# Fitting an antibody to the side of a helix bundle

The side of a helix bundle poses an awkward chemical problem. Small patches of leucine, isoleucine and methionine lie among acids, amides and lysines that are comfortable in water. A binder has to cover the greasy parts while giving each polar group either a partner or room to stay wet. The target here was such a surface, on a four helix bundle protein from Flavobacteriaceae, and the binder was an antibody Fv made of heavy and light variable domains.

Target sequence: MNTVSDVKIESHRRLCIVKDLNELSHWMTMLEWAIKELDHLCIIEKQLVKNASIPNKIHGLRRKIILSTAHFCKYEQELNTELDYGKTEYNISKAKVHEVKRQHYLACLNEHEHFKITLYGMLEKFQRK

Starting antibody: VH: EVKLVESGGDLVKPGGSLKLSCAASGFDLSLYWMSWVRQTPDKRLEWVATINNDGSSTYYPDSVKGRFTISRDNAKNTLYLQMSSLKSEDTAMYYCARFTIGYTKLLNYWGQGTTVTVSS VL: DIELTQSPSSLTVTAGEKVTMSCKSSQSLFLFSKGFNDLTWYQQKPGQPPKLLIYWGSMQYSGVPDRFTGSGSGRDFTLTISSVQAEDLAVYYCQNQHNNRLTFGAGTKLELK

Folding the sequences together gives this model.
């Protein structure tokens, strides 16, 4: 066995998978914070804005985030298994799978942020009378 | 190949001390949170200690706090458990166990264990 | 302080039968901010260390056969084996992790007739 070349290939594989795991951990943390924020925004809407459409939107977003988190957790465990038992070098196919996951995360985060901006706009116009 | 090999289990008198080692191979220990979990003779599992990847945080149940110290030497790819003031209740098979990397931390790999017997 | 109570303490069944076992918690394990139950199931075969089966109450870990399912919520959880096979002889443990503290149930021993 050519130890130097094999060591470099194995080291690169492990580094790439760990980088993907670290990025994924950050995404799941951000989504958890988004859920906590939605729970607070639900209370604020009920007490101040009282717009009938907002509670349903919050429930829908919350559910989408929970489902996405479950999918990411499944992917997280697949990456841990690949790190431990994988036999192929890190290639473009693995990078493309991760990019699809990144686009899923970014879409979820963007929907959440867009909703927040909309709600803040309603709050800015709110006058207690 | 991922391996965790515990060693240092022995017969010890009450009040004695013992240091367990867990040698990791096939992976970089410094990336992982690690735990010691023991199995008593009645087959109950009991968590003993947890250490984060760089050793900056450690966690213990009240039953061993102040008596046991978990530590790691990442340069040697080795985890340790220093046990002191040993009691008969500490008699068990001691496993080192590794958490998955990431947001969801799960004990997904366990060693074969080393036996500690505390008896007069 | 969370307590986990497993029942029954042992089961004897015929190969091919459906098996259920229970894990009950002293308080709810549902994490509203995360949307899942913080309950894990392990299998320990004779002479082997525990192996991870189910996490978050119902999620199958990688490589676990489909016949193993976790269900339940809040305080009451069930591990089901839809058709028991000879290699399923083991003790099954439930576990909770809260504030970096791990708690295990006493286990359910599965035996074949």
């Amino acid at each position: 066995m050519n130890t130097v070349s094999d060591v470099k290939i194995e080291s690169h594989r492990r580094l790439c998978i760990v980088k993907d795991l670290n990025e994924l951990s950050h995404w799941m943390t951000m989504l958890e914070w988004a859920i906590k924020e939605l729970d607070h925004l639900c209370i604020i809407e009920k007490q101040l804005v009282k717009n009938a459409s907002i509670p349903n939107k919050i429930h829908g977003l919350r559910r989408k985030i929970i489902l996405s988190t479950a999918h990411f957790c499944k992917y997280e465990q697949e990456l841990n298994t690949e790190l431990d038992y994988g036999k192929t070098e890190y290639n473009i196919s693995k990078a493309k799978v991760h990019e699809v996951k990144r686009q899923h995360y970014l879409a979820c985060l963007n929907e959440h942020e867009h909703f927040k901006i909309t709600l803040y706009g309603m709050l800015e116009k709110f006058q207690r009378k | 190949e991922v391996k965790l090999v515990e060693s240092g289990g022995d017969l010890v008198k009450p009040g004695g001390s013992l240091k367990l080692s867990c040698a990791a191979s096939g992976f970089d220990l410094s990336l992982y949170w690690m735990s010691w979990v023991r199995q008593t003779p009645d087959k109950r599992l009991e968590w003993v200690a947890t250490i984060n990847n760089d050793g900056s945080s450690t966690y213990y149940p009240d039953s061993v706090k102040g008596r046991f110290t978990i530590s790691r030497d990442n340069a040697k790819n080795t985890l340790y458990l220093q046990m002191s003031s040993l009691k008969s209740e500490d008699t068990a098979m001691y496993y080192c166990a590794r958490f998955t990397i990431g947001y969801t931390k799960l004990l997904n790999y366990w060693g074969q264990g080393t036996t500690v017997t505390v008896s007069s | 302080d969370i307590e986990l109570t497993q029942s029954p303490s042992s089961l004897t069944v015929t190969a091919g039968e459906k098996v259920t076992m229970s894990c009950k918690s002293s308080q709810s394990l549902f994490l509203f901010s995360k949307g899942f139950n913080d309950l894990t199931w392990y299998q320990q075969k004779p002479g082997q260390p525990p192996k991870l089966l189910i996490y978050w109450g119902s999620m199958q870990y990688s490589g676990v056969p489909d016949r193993f399912t976790g269900s339940g919520s809040g305080r009451d959880f069930t591990l089901t084996i839809s058709s028991v096979q000879a290699e399923d002889l083991a003790v099954y443990y439930c576990q909770n992790q809260h504030n970096n503290r791990l708690t295990f149930g006493a286990g359910t021993k599965l035996e074949l007739k």

Nothing was measured in a lab: every structure was predicted, and every effect was judged from the computed interface. Residues are numbered sequentially along each chain, not by an antibody numbering scheme.

In the starting model, the heavy chain's third binding loop, CDR-H3, lay across target residues including L21, M28, E76 and N80, and heavy R98 formed a salt bridge with target D84. Light Y55, W56 and Y61 gathered around target T69, C73 and Q77, while CDR-L1 reached target E32, K36 and R62. Each variant was made from the best design so far, called the parent, and compared with it.

1. Light Y61F removed the hydroxyl from a CDR-L2 tyrosine that rested against target Q77. The variant's predicted grip on the target was no tighter or looser than before, so the parent stayed. Phenylalanine kept the contact with target Q77, and heavy L106 now touched that residue too. The ring was probably enough for this contact, with little help from the hydroxyl.

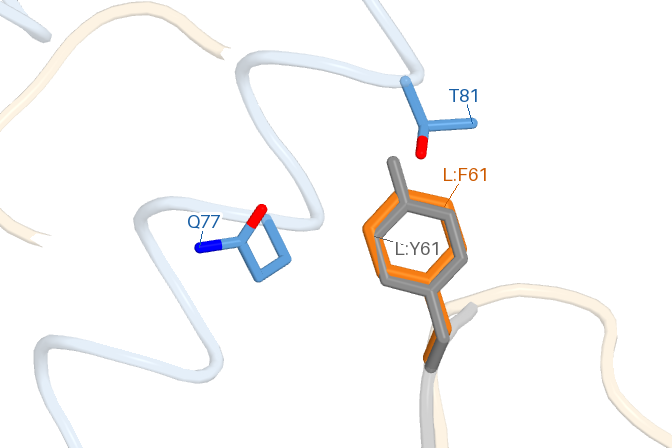
Light Y61F near target Q77 and T81, with the old side chain in gray, the new one in orange and target residues in blue. Here and below, any dashes link polar atoms that lie close in one sampled model; the text counts only contacts that most of the models share.

2. Light L31I moved the branch point of a CDR-L1 side chain that had no steady contact with the target. With this substitution, the antibody was predicted to bind far less readily, and the variant was dropped. The model could not place it on the target with confidence, so there were no contacts to explain the loss. One possibility is that isoleucine, which branches right beside the backbone, disturbed the shape of the loop.

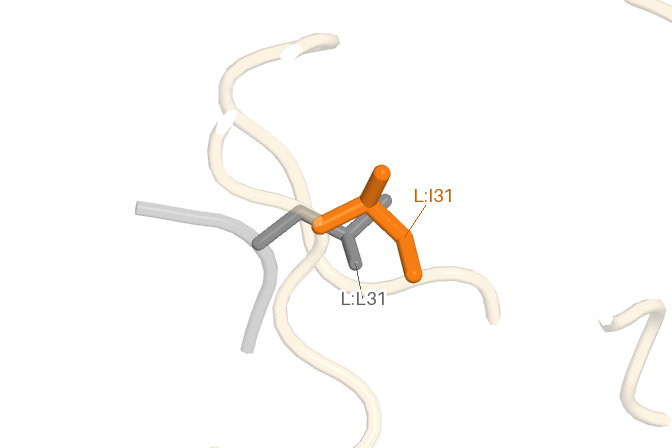
Light L31I, laid onto the parent's pose, with no target residue close enough to draw.

3. Light S33F put a large aromatic ring in place of a small CDR-L1 serine that touched target K36. The model expected binding to rise, and this variant became the parent. The phenylalanine lay against target K36 and D39. Elsewhere, light F32 settled against target R62, and light S62 gained a backbone hydrogen bond with target Q77. The ring probably helped by covering more of the helix than serine could, since even charged residues offer carbon stems to lean on.

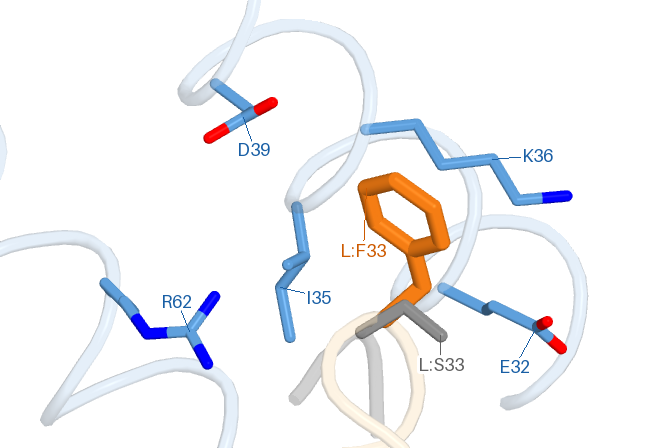
Light S33F with target E32, I35, K36, D39 and R62.

4. Heavy T104K replaced a CDR-H3 threonine that touched target C73 and made both side-chain and backbone hydrogen bonds with target E76. The modelled grip was looser than the parent's, and the substitution was set aside. Lysine kept only the backbone bond and formed no salt bridge with the glutamate. CDR-L1 shifted too, gaining contacts with target E32, I66 and A70, while light F32 let go of target R62 and light F33 of target K36. A likely reading is that this spot accommodated a positive charge poorly, despite the acid nearby.

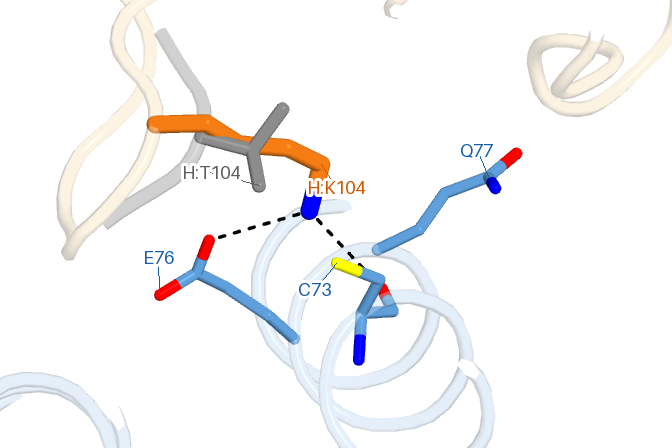
Heavy T104K with target C73, E76 and Q77.

5. Light F30E exchanged a CDR-L1 phenylalanine that only grazed target R62 for a glutamate. The antibody was now predicted to bind more readily, and the variant became the parent, carrying light S33F + F30E. The glutamate itself made no steady target contact. Instead, light F32 left target R62 for target E32 and K36, light F33 reached target L31, and heavy T104 lost its contact with target C73. The benefit therefore seemed indirect: a water-loving residue here may have let the loop seat its other rings better.

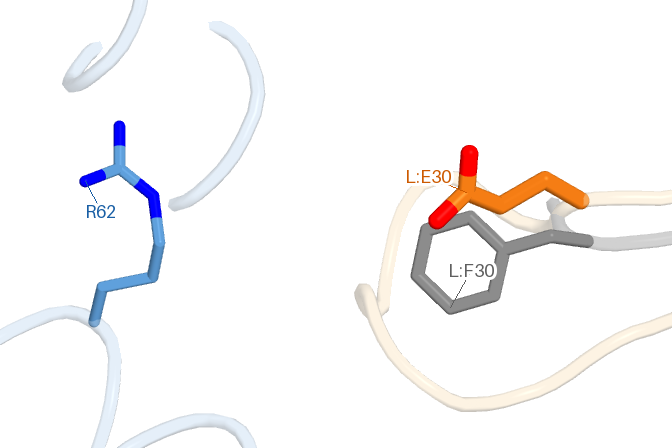
Light F30E with target R62.

6. Heavy F27M swapped a CDR-H1 ring with no steady target contact for a flexible methionine. The model expected binding to hold, and the parent was kept. Methionine just brushed target R14. Both side chains are hydrophobic, and the position was probably too peripheral for the difference between them to matter.

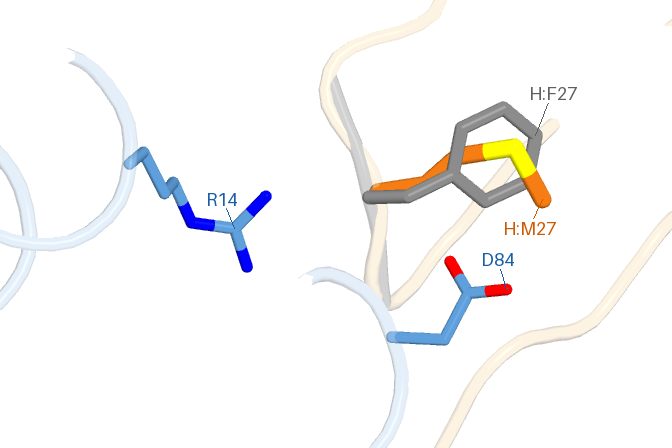
Heavy F27M with target R14 and D84.

7. Heavy T100N placed an amide where a CDR-H3 threonine leaned on target N80. The predicted grip was about as tight as before, and the parent did not change. Asparagine kept that contact and added a hydrogen bond to target E76. A new hydrogen bond often only replaces bonds that both groups had made with water, which may be why this one brought no clear gain.

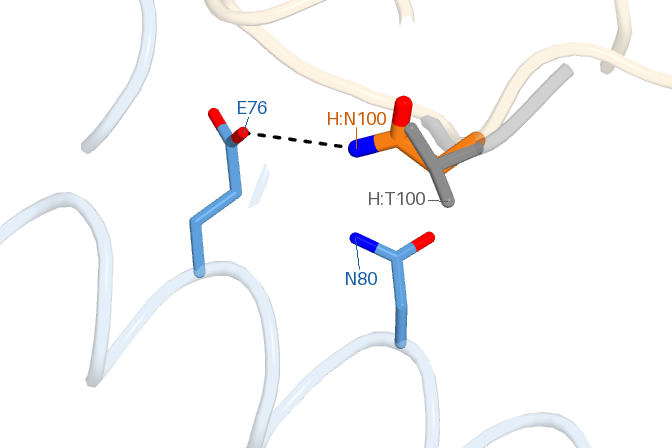
Heavy T100N with target E76 and N80.

8. Light F32L trimmed the CDR-L1 ring lying against target E32 and K36 to a smaller, branched side chain. This variant was computed to bind as readily as the parent and was not carried forward. Leucine touched the same two target residues, suggesting that the contact did not depend on an aromatic ring.

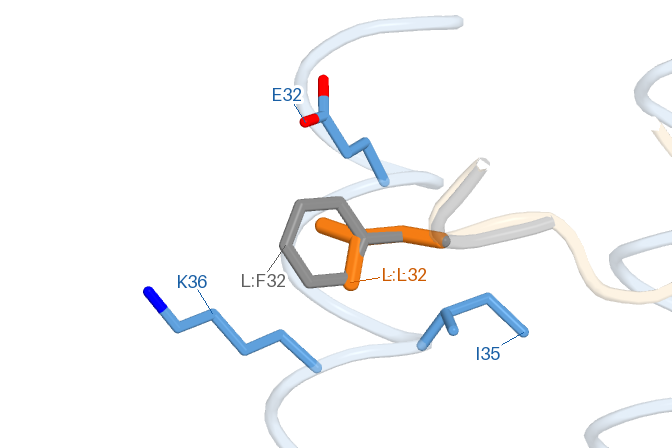
Light F32L with target E32, I35 and K36.

9. Light F32Y added a hydroxyl to that same ring beside target E32 and K36. Binding was expected to hold, so phenylalanine stayed. Tyrosine rested on both residues without forming a hydrogen bond to either. Its hydroxyl presumably remained in water, where it cost little and added little.

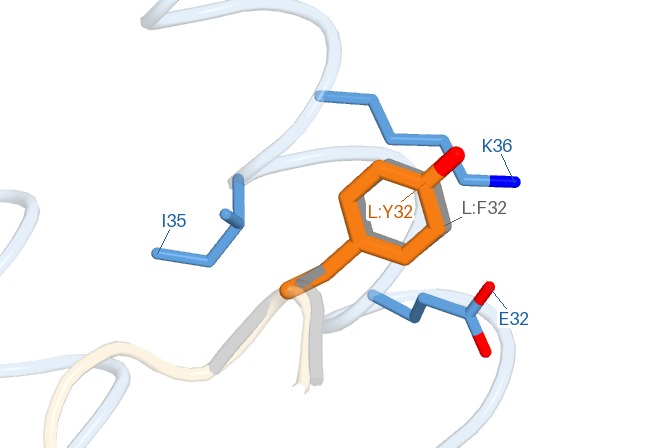
Light F32Y with target E32, I35 and K36.

10. Heavy T104M put a long, uncharged side chain in place of the threonine, which in this parent held target E76 through side-chain and backbone hydrogen bonds. The modelled grip was neither tighter nor looser, and the parent remained. Methionine kept the backbone bond and lay against target C73 and E76, so added packing may have offset the lost side-chain bond. Because methionine is nearly as long as lysine, the result also pointed to charge as the likelier problem in variant 4, although the two had different parents.

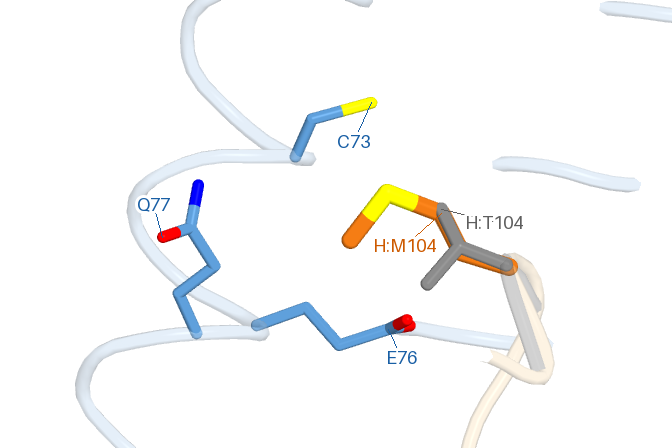
Heavy T104M with target C73, E76 and Q77.

11. Heavy Y103S cut back a CDR-H3 tyrosine that covered target M28 and T29, hydrogen-bonded to target E32 and made a backbone hydrogen bond with target E76. The resulting antibody was predicted to bind less readily and was not kept. Serine retained the backbone bond and the contact with target M28, and found a hydrogen bond to target S25, but it no longer reached target T29 or E32. Light F36 and W56 picked up target T69 and M28 respectively, while light F33 lost target I65. The new contacts apparently could not replace the tyrosine's breadth and reach.

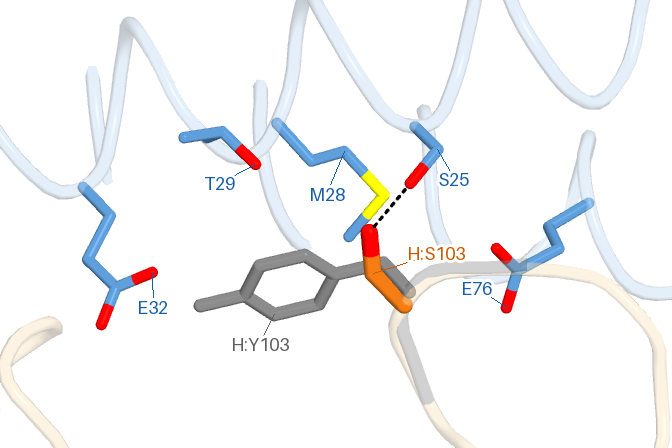
Heavy Y103S with target S25, M28, T29, E32 and E76.

12. Heavy Y32N shortened a CDR-H1 tyrosine that skimmed target L83 and D84. The model expected binding to stay level, and the parent was retained. Asparagine had no steady contact with the target, so the tyrosine's glancing touch had probably contributed little.

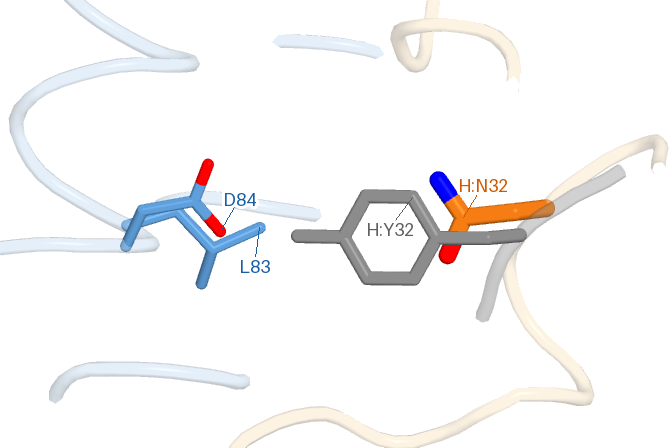
Heavy Y32N with target L83 and D84.

13. Light F32R brought a positive charge to the position where phenylalanine lay against target E32 and K36. The predicted grip was much the same, leaving the parent in place. Arginine stretched along target E32, I35 and K36 and formed a salt bridge with the glutamate, but its charge also sat close to the lysine's. Attraction and repulsion may have roughly cancelled, leaving the packing that phenylalanine, leucine and tyrosine had also supplied.

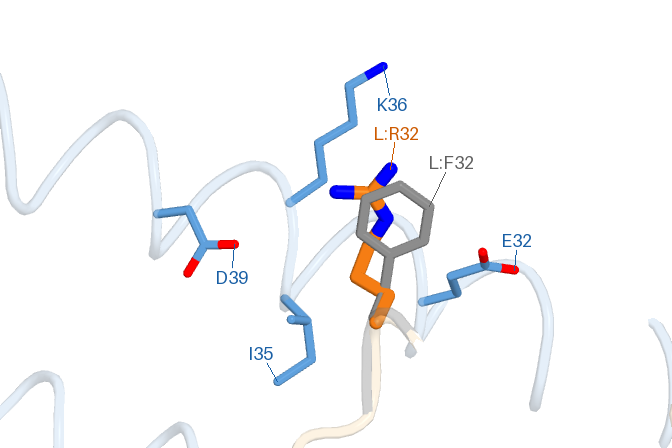
Light F32R with target E32, I35, K36 and D39.

14. Heavy Y103V put a compact hydrophobic side chain in place of the tyrosine that spanned target M28, T29 and E32 and had a backbone bond with target E76. With valine, the antibody was computed to bind less readily, so tyrosine stayed. Valine touched target S25 and M28 and kept the backbone bond, but missed target T29 and E32. Heavy Y109 gained packing and a hydrogen bond with target Y85, and light F36 met target T69. Since a polar and a greasy replacement both fell short, the position seemed to need tyrosine's reach, though neither variant separated the ring's role from the hydroxyl's.

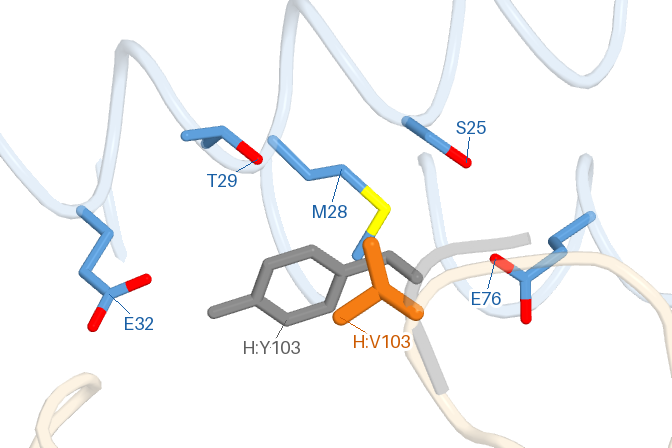
Heavy Y103V with target S25, M28, T29, E32 and E76.

15. Heavy G26T added a side chain to a CDR-H1 glycine that lightly touched target R14. The model expected binding to hold, and the parent stood. Threonine made no steady target contact, which suggested that this edge of the loop had little part in the interface.

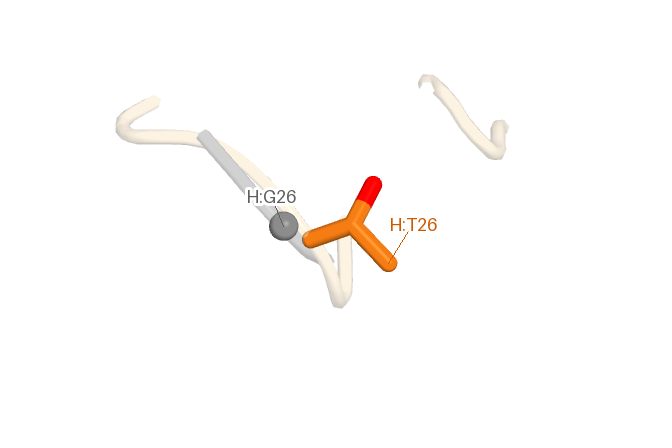
Heavy G26T, with no target residue close enough to draw.

The best design was variant 5, light F30E + S33F, with the heavy chain unchanged. It was predicted to bind far better than the starting antibody, and its interface was modelled with confidence. In that model, light F33 sat among target L31, E32, I35, I65, I66 and T69, a largely hydrophobic patch.

Final antibody: VH: EVKLVESGGDLVKPGGSLKLSCAASGFDLSLYWMSWVRQTPDKRLEWVATINNDGSSTYYPDSVKGRFTISRDNAKNTLYLQMSSLKSEDTAMYYCARFTIGYTKLLNYWGQGTTVTVSS VL: DIELTQSPSSLTVTAGEKVTMSCKSSQSLELFFKGFNDLTWYQQKPGQPPKLLIYWGSMQYSGVPDRFTGSGSGRDFTLTISSVQAEDLAVYYCQNQHNNRLTFGAGTKLELK

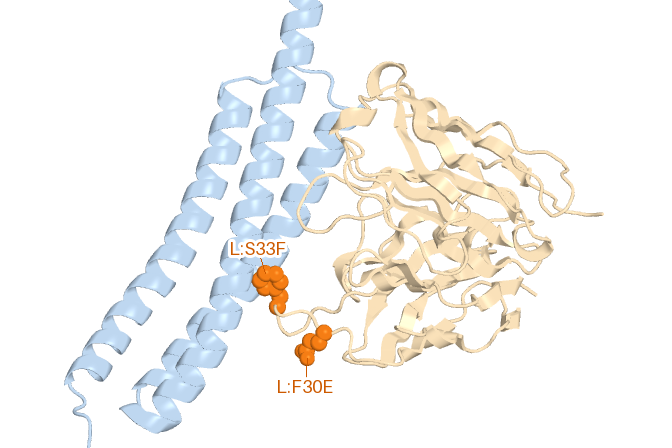
The whole final complex, with the target in pale blue, the antibody in pale orange and the side chains of light F30E + S33F as orange spheres.

The predictions favored a binder with two aromatic anchors: a phenylalanine at light 33 to cover the hydrophobic patch, and a tyrosine at heavy 103 to lie over target M28 and T29 and reach target E32. Glutamate was preferred to phenylalanine at light 30, apparently for its effect on the loop. Around these, heavy R98 paired with target D84, heavy I101 and T104 hydrogen-bonded to target N80 and E76, and light Y55, W56 and Y61 covered target T69, C73 and Q77, although most of these supporting residues were never varied.

Other positions were more forgiving. Light 32 accepted aromatic, aliphatic and charged side chains that could lie along target E32 and K36, heavy 104 took threonine or methionine, and the CDR-H1 substitutions made little difference. The predictions argued against shrinking heavy Y103, putting lysine at heavy 104 and, most strongly, exchanging light L31 for isoleucine, even though that leucine had no steady contact with the target.